# Mutations at the interface between a nanobody and a Rufibacter DUF7674 protein

The target was a DUF7674 domain-containing protein from Rufibacter, of which the sequence used may represent a single domain.

Target sequence: MINWEYYKKPNSIDKDKAIELITSSIPDLKKRWDIYKSKEYADYSTERNDYIDIGEVARYIVEKAKAKKTNGFTSFFDSVETVLANGDVDTINLLVVGLLEDIQNISSGEKDIDYHKDFDIWLRPKTKEAWEQIIQFWEGEH

Starting nanobody sequence: DVQLQESGGGLVQAGGSLRLSCAASGSLLDFFYTGWWRQAPGKEREFVARIKIGGSIKLADSVKGRFTISIDSAENTLALQMNRLKPEDTAVYYCFAMDFDIYWGQGTQVTVSS

Computed backbone of the complex, before any changes:
Amino acid sequence: MINWEYYKKPNSIDKDKAIELITSSIPDLKKRWDIYKSKEYADYSTERNDYIDIGEVARYIVEKAKAKKTNGFTSFFDSVETVLANGDVDTINLLVVGLLEDIQNISSGEKDIDYHKDFDIWLRPKTKEAWEQIIQFWEGEH
Amino acid sequence: DVQLQESGGGLVQAGGSLRLSCAASGSLLDFFYTGWWRQAPGKEREFVARIKIGGSIKLADSVKGRFTISIDSAENTLALQMNRLKPEDTAVYYCFAMDFDIYWGQGTQVTVSS
């Protein structure tokens, strides 16, 4: 008897694949990412920390939102949605706790951005759910 | 399973200072978030301060400039330094740590008298 569910189980996206998908979604972001990685991990024995590194992506997104240069955001947030739909647990947590929460936190320091609504048009279903859950966790009643 | 134990609560006059500590059975540097929530009588539990993995700090607006949060990695303790205390800071203060699960301490009472 063949277990069809076992053979049809999709491969989960790991953190390395997720970072590549997300950083490659906008060519300008990819350039910024490569520069960041080359500086951060040059000749120093710095231990890799994806939760720190993904902050550079979050800073990029908020800078572009502030400057109203959002033509890449559809591609970027579609890549985020793909990862949230297909990622392993560690990868989903990196995106939610690392990336999405960083975008909100950095945005909260910008007078011209309201993260409660200004990203809504790009948030696909899983991303929107995660986005709202982060807001509820820190700002909601408990 | 992570165990969190708060200490340092008590009674203090308005304008005074108090330092809360939280000891953890696991390394505090391995959590995605560590921090403090509080619950005043008759109110919902509210966020006070947290340290994110990587060191980023967030403070509630009501405590910015008055409270400081830190980790002593050598002692594996989380601290909340509370200065210029006000009666509205009266609450039970809970240490929390979060990875894929959320862990709460038992709470320590802080009472600020006018």

The site on the target was largely helical, with a hydrophobic patch around Tyr51, Ile52 and Val97, an acidic pair at Glu101 and Asp102, and an aromatic pair at Phe137 and Trp138. The starting nanobody engaged it through framework residues and all three complementarity-determining regions (CDRs). Numbering is sequential along each chain and follows no antibody scheme.

All structures and binding outcomes were computed predictions, not measurements. Each mutant was built on and compared with the current lead, the best design up to that point.

## CDR3 and the surface facing target Trp138

With D101N in CDR3, the predicted interface was likely worse than that of the starting design. Binder Asp101 had made no consistent contact with the target, and the mutant could not be placed with confidence, so the contacts did not explain the cost of removing this charge.

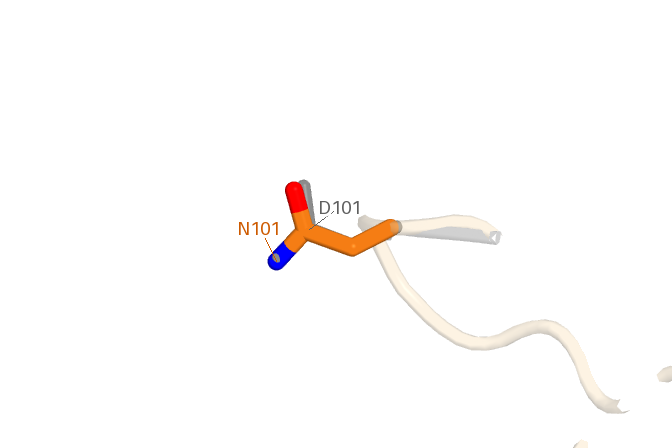
D101N is overlaid on the earlier design's pose, with the old side chain gray and the new one orange; target residues, blue in close-ups, are here too distant to be drawn. Here and below, any dashes link polar atoms that lie close in one sampled model; only those that persist from model to model count as bonds in the text.

Y33K in CDR1 appeared highly detrimental to predicted binding. Binder Tyr33 had rested against target Val97, Glu101 and Trp138, whereas the lysine mutant gave no reliable complex. Despite the nearby acid, a flexible, positively charged chain may have been a poor substitute for the ring.

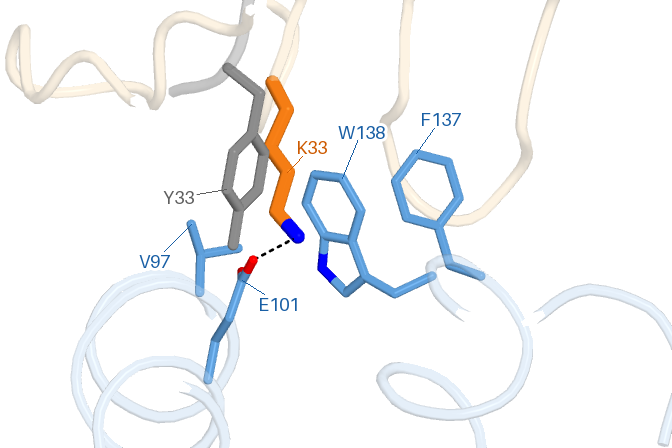
Y33K is shown with target Val97, Glu101, Phe137 and Trp138.

The framework mutation F96P probably impaired binding severely, according to the prediction. Binder Phe96 had packed against target Trp138, and no dependable binding mode emerged with proline. Proline lacks both the aromatic surface and a backbone amide hydrogen, so it may have disturbed the framework strand as well as the contact.

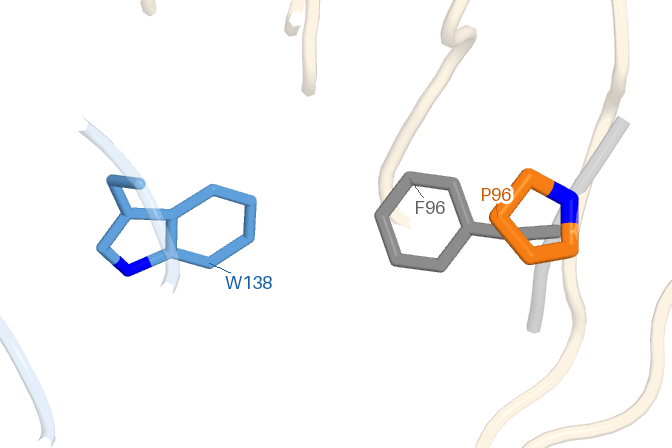
F96P is overlaid on the earlier design's pose beside target Trp138.

## The loops around the hydrophobic patch and acidic pair

The CDR2 mutant G54Y was set against the current lead, still the starting design, and its modelled binding was far inferior. Binder Gly54 had only grazed target Ile52, and the mutant's position on the target was uncertain. The loop may have lacked room for a ring, or needed a backbone conformation that glycine adopts most easily.

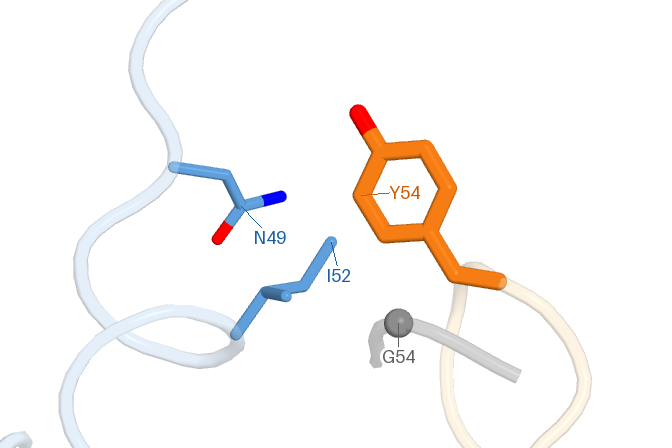
G54Y is overlaid on the earlier design's pose with target Asn49 and Ile52.

Y33E seemed roughly neutral for predicted binding and was not retained. Binder Glu33 kept the contact with target Trp138, gave up packing on Val97 and Glu101, and placed a negative charge near the latter. Binder Arg50 lost its salt bridge to target Glu101, while binder Lys52 lost its packing on Val97 and its salt bridge to Asp102. New hydrogen bonds from binder Arg50 and Ser56 to target Asn105 and Asp102, respectively, may have compensated. A ring was therefore not indispensable here, although the two charges fared very differently.

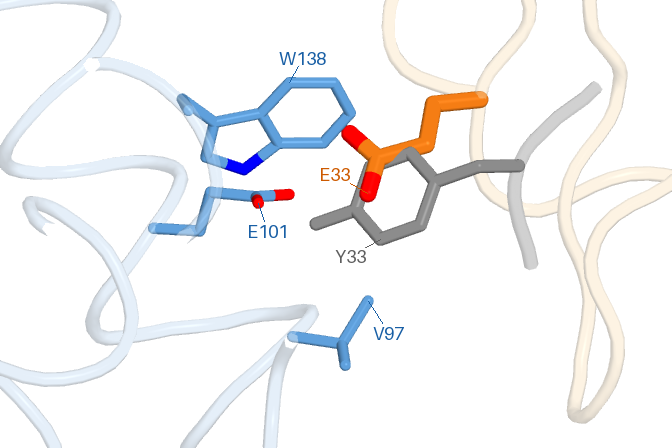
Y33E is shown with target Val97, Glu101 and Trp138.

The computed interaction with the target benefited from F100R in CDR3, and this mutant became the current lead. Binder Phe100 had lain against target Val89 and Asn93, whereas Arg100 had no persistent partner. Elsewhere, binder Arg50 gained a hydrogen bond to target Asn105, and binder Lys58 gained packing and a salt bridge with target Glu139. Binder Lys52 lost its salt bridge to target Glu101, and binder Ile102 its contact with Phe137. Added positive charge may have suited this acidic surface, but no direct contact of the arginine explained the gain.

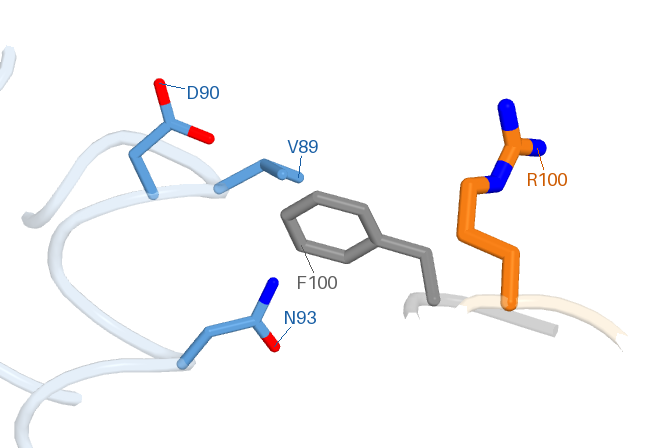
F100R is shown with target Val89, Asp90 and Asn93.

With R50T in CDR2, the predicted interface was likely much worse than that of the current lead. Binder Arg50 had formed a salt bridge with target Glu101, hydrogen-bonded to Asn105 and leaned on Trp138; threonine kept only the last contact. The nanobody shifted, restoring the Lys52 salt bridge and Ile102 packing just described but separating its Ser56 and Lys58 from target Asn105 and Glu139. A short, neutral side chain presumably could not replace the reach and charge of arginine.

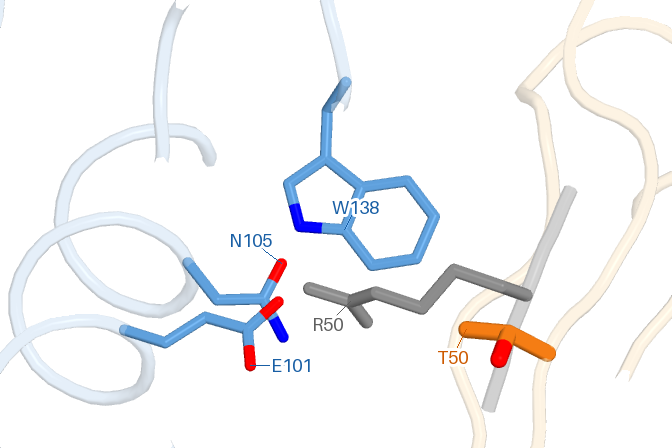
R50T is shown with target Glu101, Asn105 and Trp138.

I53P, also in CDR2, appeared strongly detrimental to modelled binding. Binder Ile53 had packed against target Tyr51, and the proline mutant yielded no trustworthy placement. Proline restricts the backbone and may have bent the loop away from the hydrophobic patch.

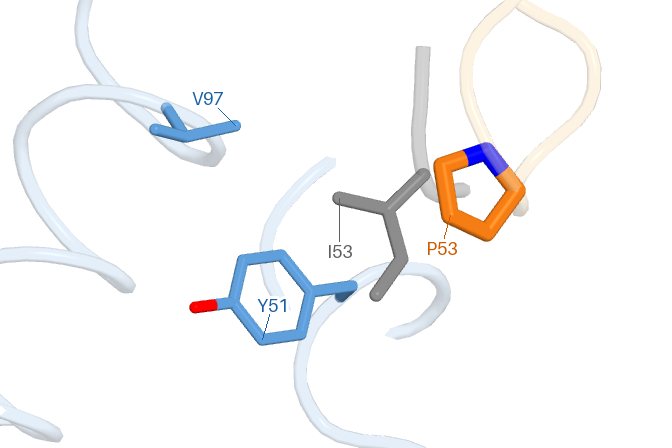
I53P is overlaid on the earlier design's pose with target Tyr51 and Val97.

The double mutation I53V/G54Y probably impaired predicted binding by a wide margin. In the current lead, binder Ile53 contacted target Tyr51 and binder Gly54 brushed Tyr51 and Ile52; the mutant had no well-defined binding mode. Because G54Y alone had been very damaging, the tyrosine was a plausible cause, and the effect of valine remained unresolved.

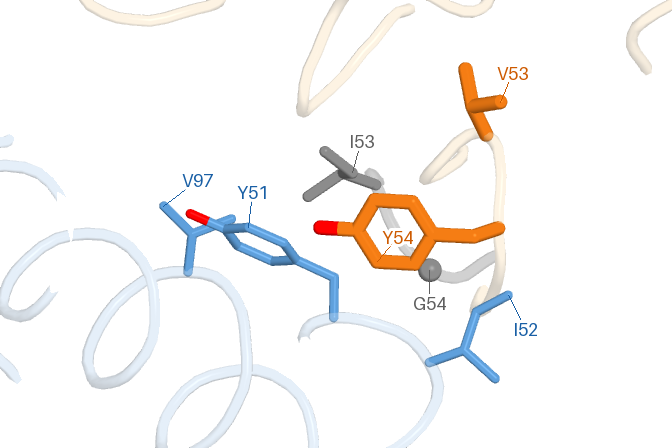
I53V/G54Y is shown with target Tyr51, Ile52 and Val97.

When the Y33F mutant was compared with the current lead, its predicted binding was superior, and the mutation was carried forward with F100R. Binder Phe33 preserved the packing on target Val97, Glu101 and Trp138 but lacked the tyrosine's hydrogen bond to Glu101. Binder Lys52 regained its salt bridge to that glutamate, while binder Arg100 paired with target Asp90 and binder Trp37 packed on target Phe137. The hydrogen bonds from binder Arg50 and Ser56 to target Asn105 disappeared, as did the packing of binder Lys58 on Glu139. Removing the hydroxyl may have freed target Glu101 for a charged partner while sparing the ring's contacts.

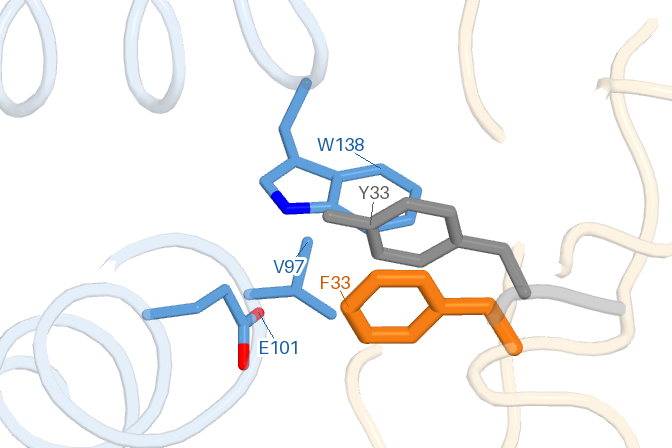
Y33F is shown with target Val97, Glu101 and Trp138.

## Side chains facing target Tyr51, Ile52 and Trp138

F32I/I53V, spanning CDR1 and CDR2, seemed to help predicted binding greatly, and both mutations joined the current lead. Binder Ile32 packed on target Tyr51 and Val97, as Phe32 had. Binder Ile53 had by then been only marginally in touch with target Asn49 and Tyr51, whereas Val53 settled against Ile52. Binder Lys52 lost its packing on target Glu101 but kept the salt bridge. Two smaller, β-branched side chains may have fitted the hydrophobic patch more closely, although the gain could not be assigned to either alone.

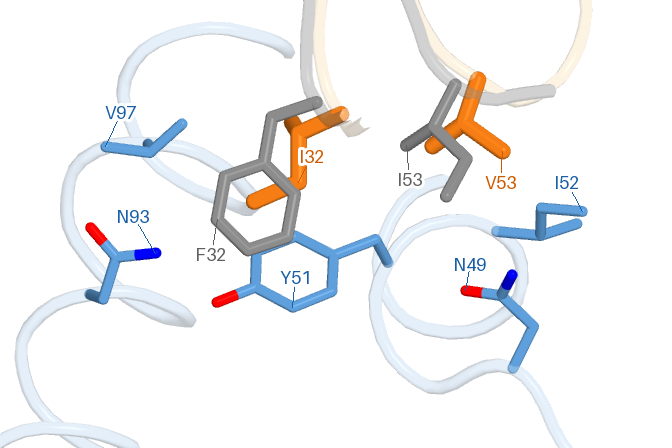
F32I/I53V is shown with target Asn49, Tyr51, Ile52, Asn93 and Val97.

The modelled interaction with the target suffered greatly in the F96I mutant. Binder Phe96 had reached target Trp138, but isoleucine made no lasting contact, and binder Phe33 exchanged its packing on target Glu101 for Phe137. Together with the proline result, this suggested that the position needed the length or flat face of an aromatic ring, and that hydrophobicity alone was insufficient.

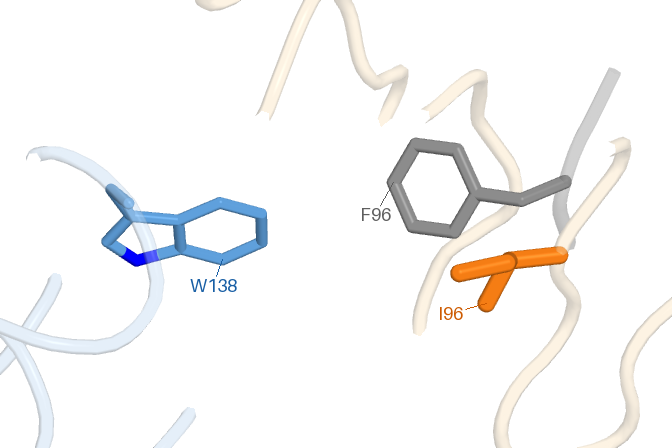
F96I is shown with target Trp138.

With V53P/I57R in CDR2, the computed interface was likely far worse than that of the current lead. Binder Pro53 only skimmed target Ile52, against which valine had packed. Binder Ile57 had scarcely reached target Asn105, whereas Arg57 formed a backbone hydrogen bond with it and binder Lys58 also moved against it. The loss was consistent with the earlier cost of proline at position 53, although a contribution from the arginine could not be excluded.

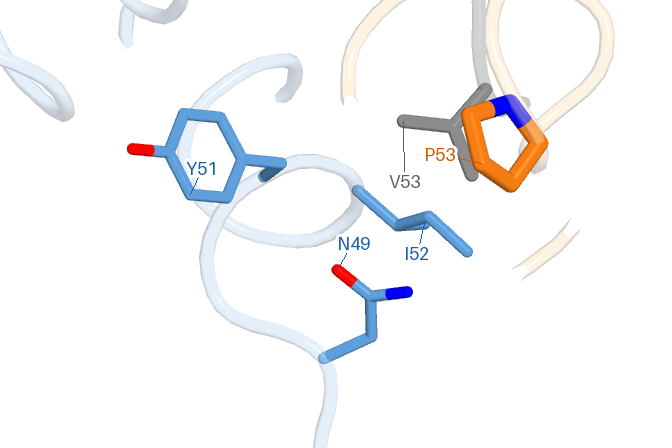
V53P is shown with target Asn49, Tyr51 and Ile52.

I32N/V53P appeared very harmful to predicted binding. Binder Asn32 retained the contacts with target Tyr51 and Val97 and added a hydrogen bond to Asn93. Binder Pro53 lost the packing on target Ile52 and lay at the fringe of Asn49, while binder Lys52 lost a hydrogen bond to the backbone of target Gly98. Either a polar amide on the hydrophobic patch or a distorted CDR2 could have been responsible.

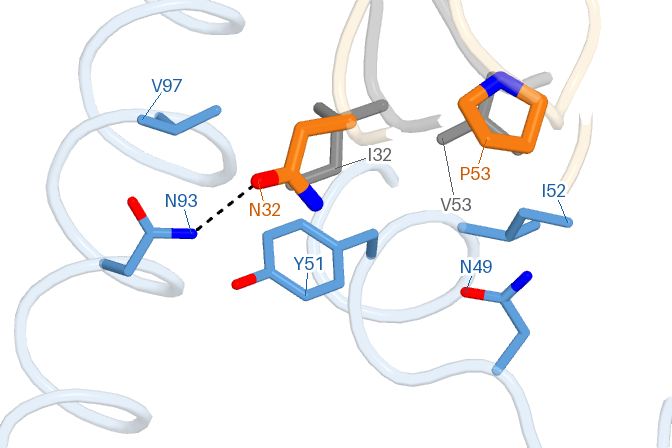
I32N/V53P is shown with target Asn49, Tyr51, Ile52, Asn93 and Val97.

## Contacts with target Glu101 and Val97

R50M probably caused a large drop in modelled binding. Binder Arg50 had combined a salt bridge to target Glu101 with packing on Trp138, and the methionine mutant could not be positioned reliably. Methionine offers much of arginine's length without its charge. Since threonine had also fared badly, the charged guanidinium group was the likeliest requirement.

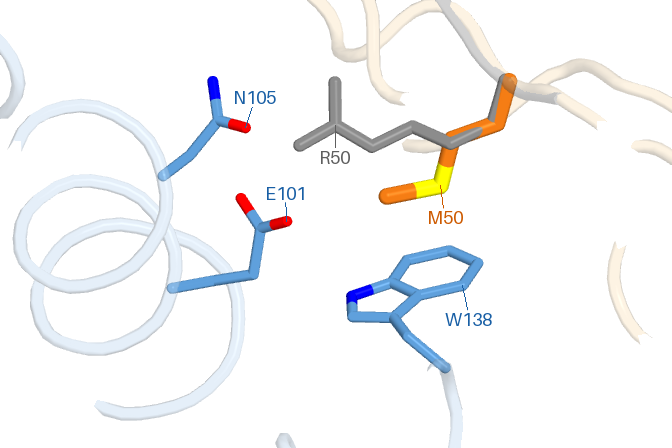
R50M is overlaid on the earlier design's pose with target Glu101, Asn105 and Trp138.

Set against the current lead, the I32M mutant showed far inferior predicted binding. Binder Met32 still contacted target Tyr51 and Val97. Binder Lys52 gained packing on target Glu101, and binder Arg100 lost packing on target Val89. These modest changes did not readily explain so large a loss, although a flexible, unbranched chain may have fitted less snugly than isoleucine.

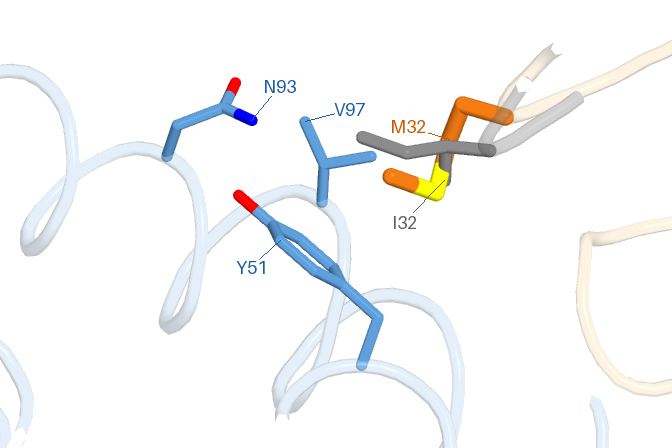
I32M is shown with target Tyr51, Asn93 and Val97.

I32K seemed to hurt computed binding severely. Binder Lys32 also lay against target Tyr51 and Val97, with the same changes at binder Lys52 and Arg100 as in the methionine mutant. Partial burial of a charge may have been costly, but the result with neutral methionine suggested that shape mattered as well.

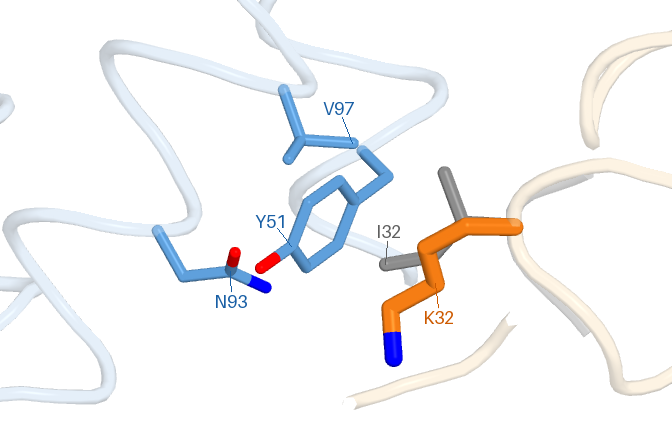
I32K is shown with target Tyr51, Asn93 and Val97.

## The interface as a whole

The best design was F32I/Y33F/I53V/F100R. Its interface was modelled with confidence, and its predicted binding was far better than that of the starting nanobody.

Final nanobody sequence: DVQLQESGGGLVQAGGSLRLSCAASGSLLDFIFTGWWRQAPGKEREFVARIKVGGSIKLADSVKGRFTISIDSAENTLALQMNRLKPEDTAVYYCFAMDRDIYWGQGTQVTVSS

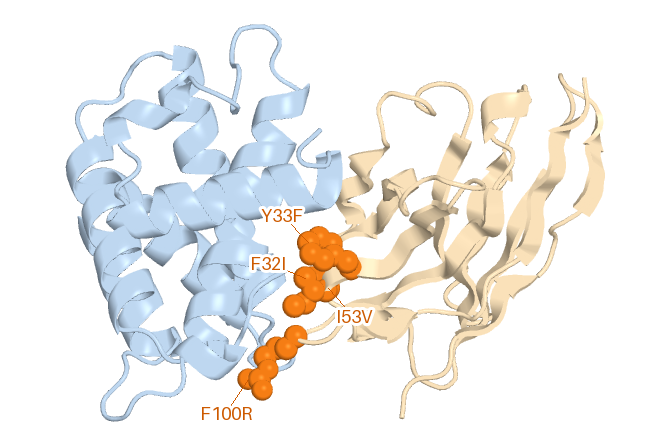
The final complex is shown with the target in pale blue, the binder in pale orange and the side chains that differ from the start as orange spheres.

The predictions favored compact, β-branched hydrophobic residues on the target's Tyr51, Ile52 and Val97 patch, supplied jointly by binder Ile32 and Val53. Around target Trp138 they favored aromatic rings, with phenylalanine preferred to tyrosine at binder position 33 and to isoleucine at position 96. Binder Trp37 and Phe47 completed this cluster but were not varied.

Opposite the target's acidic residues, the predictions favored positive charge. Binder Arg50 paired with target Glu101 and tolerated neither neutral replacement, the untested binder Lys52 bridged Glu101 and Asp102, and binder Arg100 ultimately paired with Asp90.

On the binder, the predictions argued against proline at positions 53 and 96, tyrosine in place of Gly54, lysine at position 33, long unbranched chains at position 32 and, less strongly, asparagine in place of Asp101.